Designing a minibinder against a DUF3253 domain-containing protein from Labrys

Target sequence: MVDKDILEQTALRLITALPVGKTLAPADIAQEIAGKASDQWGPLMQPLRRVAVRLAKEGRLVIYRKGQPADPDDFKGVYRLGPVRMD

Starting binder sequence: SVIERLKEKLKEYLKEEKGFKEVEVEVKAVPTEGGVDLYYIKIIADGRPFSSAQEMPEDADDEDLNEVVREVAKRLSEFFEEEELQ

Predicted starting complex, target first:
């Protein structure tokens, strides 16, 4: 069972390493931790979603849907993660 | 069913939009907490295997399915391109 701290640390590390203007798929984070076999990284998707929601509520990343920030309490479907942006 | 609809849409999209001739798709859903299922997807496209996992809303409609199809196809293409560089 992968620790929530490892999920958080990996997500934030990969987001920080993103090129400017890019976002990260949650599957990329899961694969970074568990390798490329979907049977190994797939189980990380649900706990990773919960970590991402918490981090978004803390203002430490942004959940994106279709290129726009999404409500961390109310979203479904394909999503991406990115750094907090300033206007 | 959602599984059968997803399989059908994946086959159609990969043939029509990505140009594959023969596509086989298997999908297995594992229920999770919070109204979201985890779908394991295995594809053989023109003899090349690919597998992925995708979260799916329990009440997924056609728009949800089309979004997943595009994401899975994108990841498949990226995986196949990476294989060709090795």
């Amino acid at each position: 069972m992968v620790d929530k701290d490892i999920l958080e640390q990996t997500a934030l590390r990969l987001i920080t390493a993103l090129p400017v203007g890019k976002t990260l798929a949650p599957a990329d984070i899961a694969q970074e931790i568990a390798g490329k076999a979907s049977d190994q990284w797939g189980p990380l998707m649900q706990p990773l979603r919960r970590v991402a929601v918490r981090l978004a509520k803390e203002g430490r990343l942004v959940i994106y849907r279709k290129g726009q920030p999404a409500d961390p309490d109310d979203f479904k479907g394909v999503y991406r993660l990115g750094p907090v942006r300033m206007d | 069913s959602v599984i059968e609809r997803l399989k059908e849409k994946l086959k159609e999209y990969l043939k029509e939009e990505k140009g594959f001739k023969e596509v086989e798709v298997e999908v297995k859903a594992v229920p999770t907490e919070g109204g979201v299922d985890l779908y394991y997807i295995k594809i053989i496209a023109d003899g090349r295997p690919f597998s992925s996992a995708q979260e799916m809303p329990e009440d997924a409609d056609d728009e949800d399915l089309n979004e997943v199809v595009r994401e899975v196809a994108k990841r498949l293409s990226e995986f196949f391109e990476e294989e060709e560089l090795q």

Every structure and binding outcome described here comes from computational prediction rather than measurement.

Trial 1. Q: Is the binder expected to keep, gain or lose binding when Arg75 changes to Tyr? A: It is likely to lose binding. Arg75, in the binder's second helix, rests against the target's Ala27 and forms a salt bridge with its Asp28. Tyrosine touches Ala25 as well as Ala27, but offers Asp28 only an uncharged hydrogen bond. Elsewhere, binder Tyr40 meets target Pro43, and binder Ser51 loses its hydrogen bond to target Ser38. The added packing may not make up for the lost polar interactions here. The starting design remains the incumbent, the best design so far.

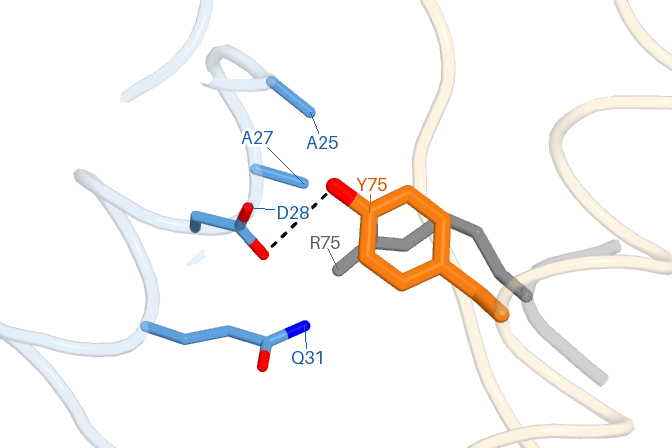
Arg75 to Tyr near target Ala25, Ala27, Asp28 and Gln31, with the old side chain in gray, the new one in orange and target residues in blue. These views use one predicted model apiece and draw its polar contacts as dashes; the description keeps to bonds found in a majority of the models.

Trial 2. Q: Does Val36 to Leu impair predicted binding? A: No, it improves it. Val36, on the binder's second strand, has no lasting contact with the target, whereas the longer leucine reaches the target's helical Arg49. Arginine has a hydrocarbon stem beneath its charged tip, which probably makes a good surface for leucine. Nearby, binder Glu33 gains packing and a hydrogen bond with target Gln46, plus a salt bridge with target Arg50. Leu36 joins the incumbent.

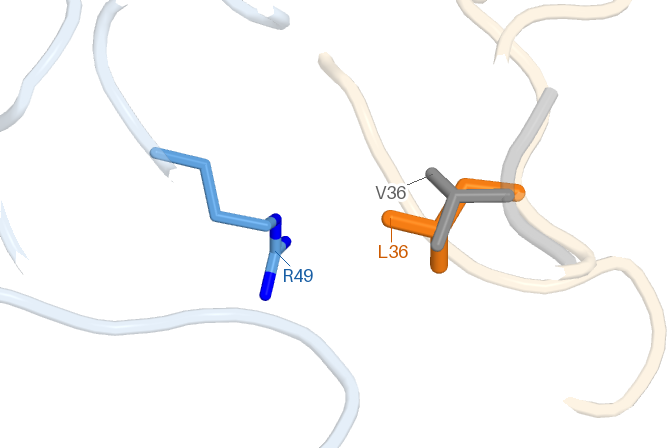
Val36 to Leu, shown with target Arg49.

Trial 3. Q: Does Glu67 to Gln cost us anything in modelled binding? A: No, it gains binding. In the incumbent, this residue of the second helix lies against Val78 in a target loop, and glutamine does the same. Binder Met56 and Val68 now also close onto Val78. A plausible reading is that a neutral amide is easier than a charged carboxylate to bury beside a valine, letting this nonpolar patch draw together. Gln67 is carried forward.

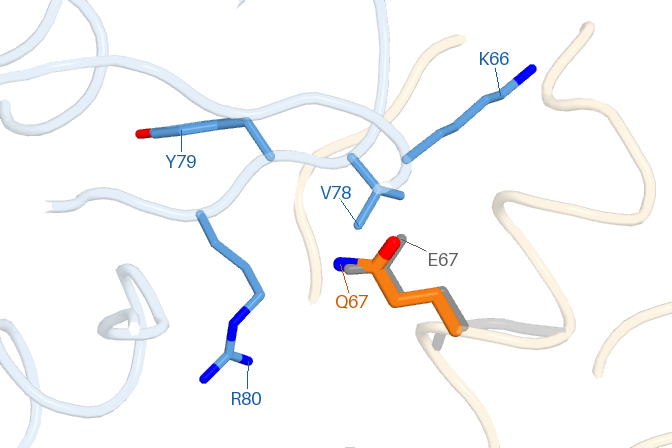
Glu67 to Gln, shown with target Lys66, Val78, Tyr79 and Arg80.

Trial 4. Q: With Leu36 and Gln67 in place, is Arg75 to Tyr expected to keep, gain or lose binding? A: It is likely to keep it. Arginine here touches target Ala27, pairs with Asp28 and hydrogen-bonds to Gln31. Tyrosine keeps the Ala27 contact and hydrogen-bonds to Asp28, including its backbone, while binder Ser51 again lets go of target Ser38. The contacts do not settle why a similar trade hurts in trial 1 and not here. Tyrosine brings no advantage in either setting, and Arg75 stays.

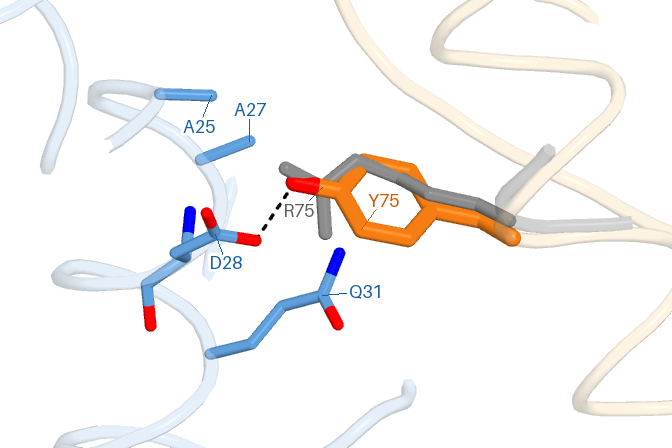
Arg75 to Tyr, shown with target Ala25, Ala27, Asp28 and Gln31.

Trial 5. Q: Does Thr32 to Gln impair predicted binding? A: No, binding is left about the same. Both side chains, on the binder's first strand, lie against the target's helical Gln46. Binder Glu33 trades its earlier contacts with Gln46 and Arg50 for a backbone hydrogen bond to Gln46, and binder Asp59 gains a salt bridge with target Lys76. These shifts seem to balance, and the incumbent keeps Thr32.

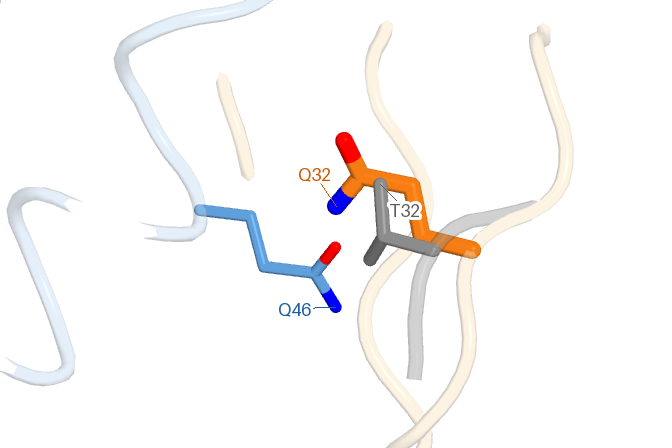
Thr32 to Gln, shown with target Gln46.

Trial 6. Q: Does Tyr40 to Glu cost us anything in modelled binding? A: Yes, binding suffers. Tyr40, on the second strand, only grazes target Ser38, Asp39, Gly42 and Pro43, but glutamate makes no stable contact at all. Binder Glu33 loses its links to target Gln46 and Arg50, while binder Thr32 and the Leu36 backbone gain hydrogen bonds to Gln46 and binder Asp59 pairs with target Lys76. The ring may provide useful cover for the target helix, and a negative charge near Asp39 may be unwelcome. Tyr40 stays.

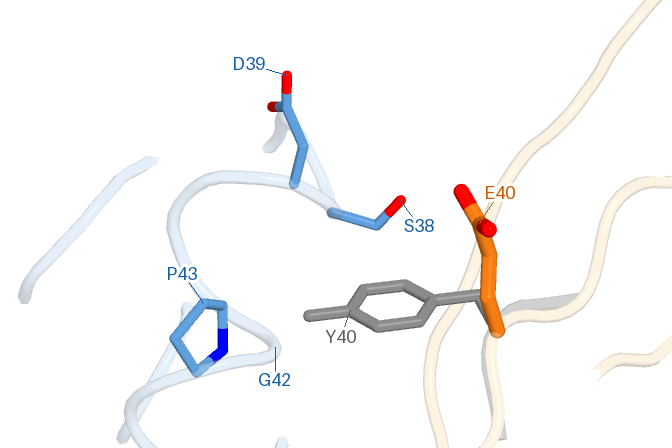
Tyr40 to Glu, shown with target Ser38, Asp39, Gly42 and Pro43.

Trial 7. Q: Is the Ser77 to Gln variant expected to keep, gain or lose binding? A: It is likely to keep it. Position 77 is in the binder's second helix, and neither residue there holds a contact with the target. Exchanging polar side chains away from the interface would be expected to matter little. The incumbent stands.

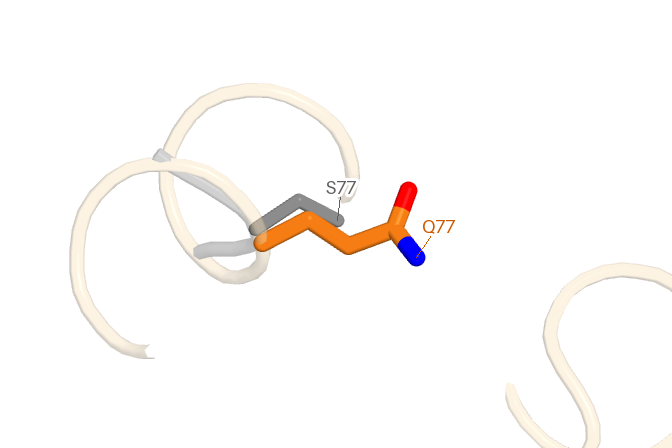
Ser77 to Gln, with no target residue close enough to be drawn.

Trial 8. Q: Do Thr32 to Gln and Glu55 to Leu together impair predicted binding? A: No, they improve it. Glu55, on the third strand, lies against target Met45 and Gln46, whereas leucine settles against Met45 and Arg49. Gln32 keeps the contact with Gln46, and binder Glu33 rearranges just as in trial 5. Since Gln32 alone makes little difference to the same incumbent, Leu55 is the likelier source of the gain, though it is not tried by itself. A nonpolar side chain probably suits methionine and the arginine stem better than a carboxylate does. Both changes are carried forward.

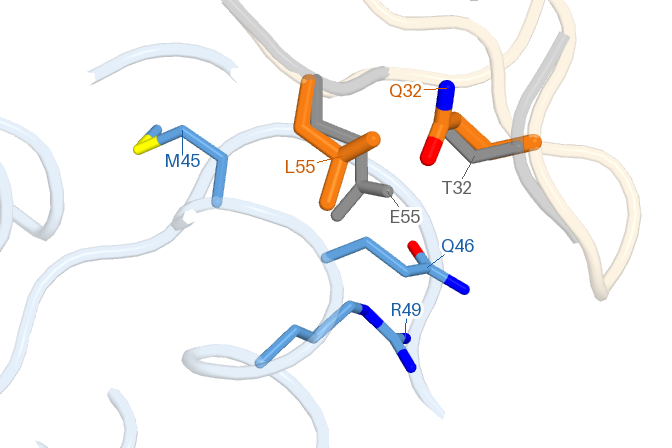
Glu55 to Leu and Thr32 to Gln, shown with target Met45, Gln46 and Arg49.

Trial 9. Q: Does Ser51 to His cost us anything in modelled binding? A: No, binding holds. Ser51, on the third strand, hydrogen-bonds to target Ser38, which the bulkier histidine merely brushes. Meanwhile binder Glu33 regains its salt bridge with target Arg50. Either the hydrogen bond is worth little or the salt bridge offsets its loss. Ser51 is retained.

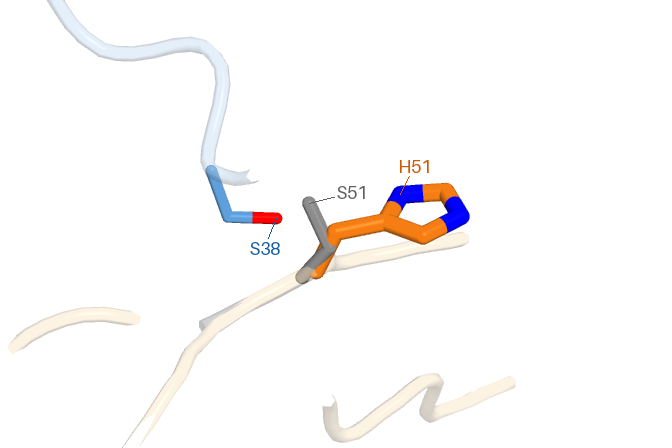
Ser51 to His, shown with target Ser38.

Trial 10. Q: Is the Ser52 to Gly variant expected to keep, gain or lose binding? A: It is likely to keep it. This third-strand position has only glancing contact with target Ser38 and Trp41, with or without a side chain. The serine hydroxyl therefore appears to contribute little. The incumbent is unchanged.

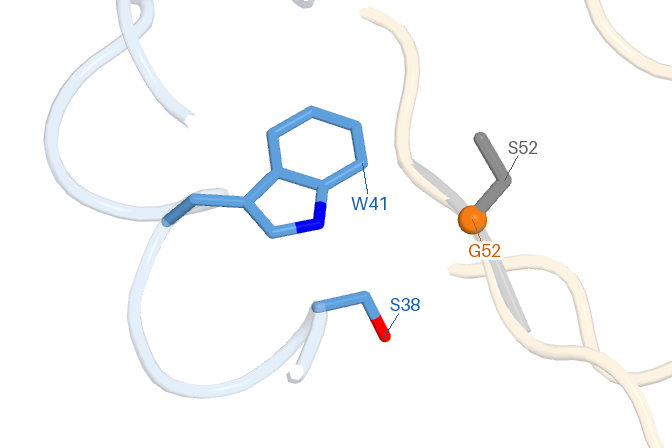
Ser52 to Gly, shown with target Ser38 and Trp41.

Trial 11. Q: Does Leu38 to His impair predicted binding? A: Yes, binding is impaired. Leu38, on the second strand, fits against Gly42 and Met45 of the target helix. Histidine only skims those two residues, Pro43 and Gln46, although binder Leu55 gains contact with Gln46. Glycine leaves the helix surface open beside the methionine, and a flat, polar ring probably suits that spot less well than an aliphatic side chain. Leu38 stays.

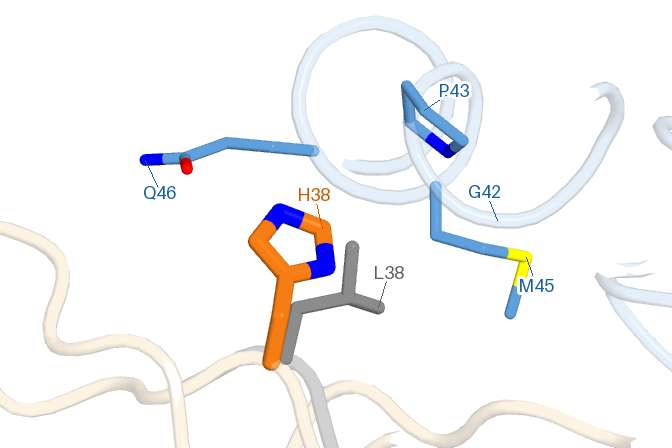
Leu38 to His, shown with target Gly42, Pro43, Met45 and Gln46.

Trial 12. Q: Does Glu63 to Gln cost us anything in modelled binding? A: No, binding holds. Glu63, in the second helix, both rests on Lys66 in a target loop and forms a salt bridge with it. Glutamine keeps the packing without the charge pair, which suggests that this bridge adds little, as is common where water competes for the charges. Glu63 is retained.

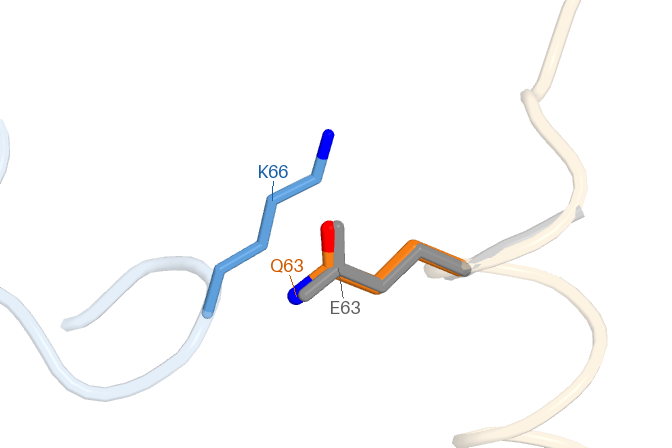
Glu63 to Gln, shown with target Lys66.

Trial 13. Q: Is the Ser52 to Ala variant expected to keep, gain or lose binding? A: It is likely to keep it. Where serine just grazes target Ser38 and Trp41, alanine sits against Trp41. A methyl group suits the aromatic ring, but the added contact is apparently too small to matter. Serine, glycine and alanine all fare alike here, and Ser52 stays.

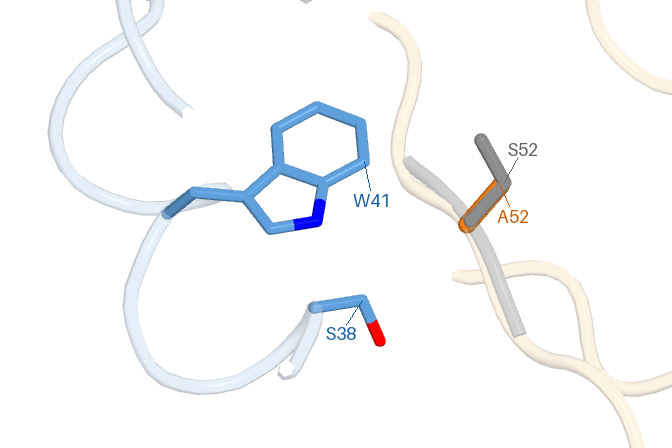
Ser52 to Ala, shown with target Ser38 and Trp41.

Trial 14. Q: Does Glu82 to Tyr impair predicted binding? A: No, binding is left intact. Glu82, late in the second helix, forms a salt bridge with Lys36 in a target loop. Tyrosine hardly reaches the lysine, but binder Phe79 now lies against it. The new packing may compensate for the lost bridge, or neither may count for much. The incumbent keeps Glu82.

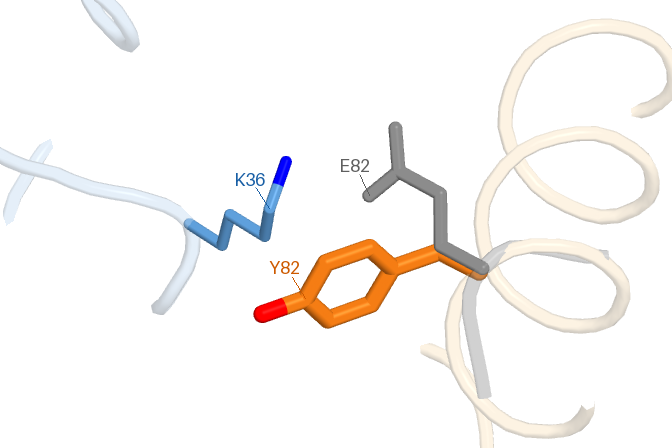
Glu82 to Tyr, shown with target Lys36.

Trial 15. Q: Does Glu33 to Ala cost us anything in modelled binding? A: No, binding holds. In the incumbent, this first-strand residue hydrogen-bonds to target Gln46 through its backbone, and alanine does so too. The glutamate side chain thus seems dispensable in this arrangement. With nothing gained, Glu33 stays.

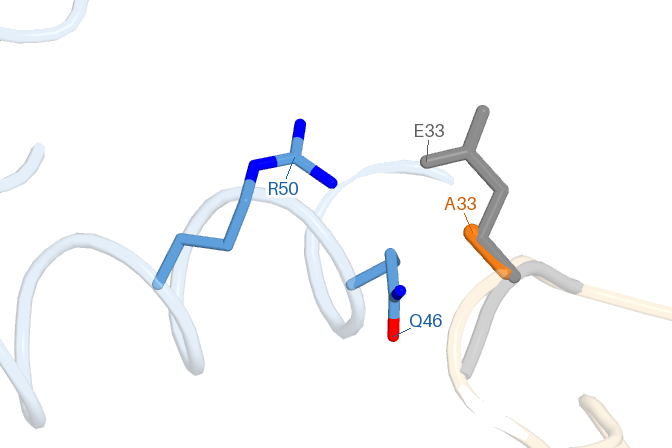
Glu33 to Ala, shown with target Gln46 and Arg50.

Trial 16. Q: With Leu38 to Ile and Glu63 to Asp together, is the binder expected to keep, gain or lose binding? A: It is likely to keep it. Isoleucine gives up leucine's packing on target Gly42 and Met45 and only lightly touches Gly42 and Pro43. Aspartate preserves both the packing and the salt bridge with target Lys66. Since isoleucine and histidine both loosen the contact at position 38, nonpolar character may matter more than exact fit, though the paired change leaves this uncertain. Neither change is adopted.

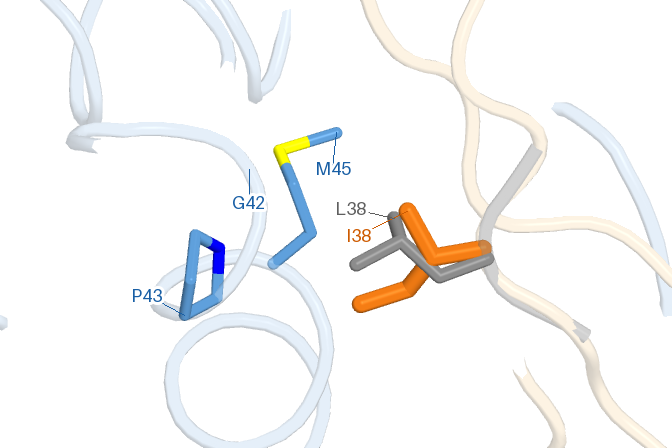
Leu38 to Ile, shown with target Gly42, Pro43 and Met45.

The best design overall is the one from trial 8, carrying Thr32 to Gln, Val36 to Leu, Glu55 to Leu and Glu67 to Gln. It is predicted to bind far better than the starting design, and its interface is modelled with confidence.

Final binder sequence: SVIERLKEKLKEYLKEEKGFKEVEVEVKAVPQEGGLDLYYIKIIADGRPFSSAQLMPEDADDEDLNQVVREVAKRLSEFFEEEELQ

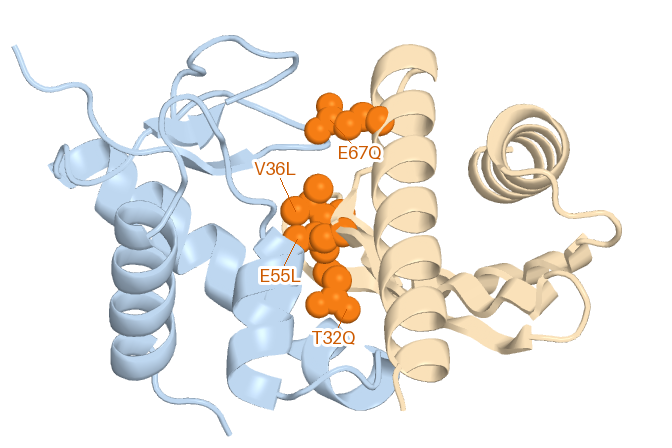
The whole final complex, with the target in pale blue, the binder in pale orange and the side chains that differ from the start as orange spheres.

The predictions favor a binder that covers two patches of this target with uncharged side chains. The first is the helical surface running from target Trp41 to Arg49. It is best served by leucines at binder positions 36, 38 and 55, against Gly42, Met45 and Arg49, with binder Ala53 on Trp41, Gln32 and the backbone of residue 33 at Gln46, and Tyr40 retained nearby. The second is the target's Val78, where the predictions favor a neutral Gln67 alongside binder Met56 and Val68.

Around these patches, binder Asp61 and Glu63 pair with target Lys66, binder Asp64 with target Arg65, binder Glu71 with target Arg80, binder Arg75 with target Asp28, and binder Glu82 with target Lys36. The charges at 63 and 82 appear replaceable, and positions 33, 51, 52 and 77 tolerate the changes tried. The predictions argue against histidine at 38, glutamate at 40 or 67, probably glutamate at 55, and a valine too short to reach the target at 36, and they give no reason to trade Arg75 for tyrosine.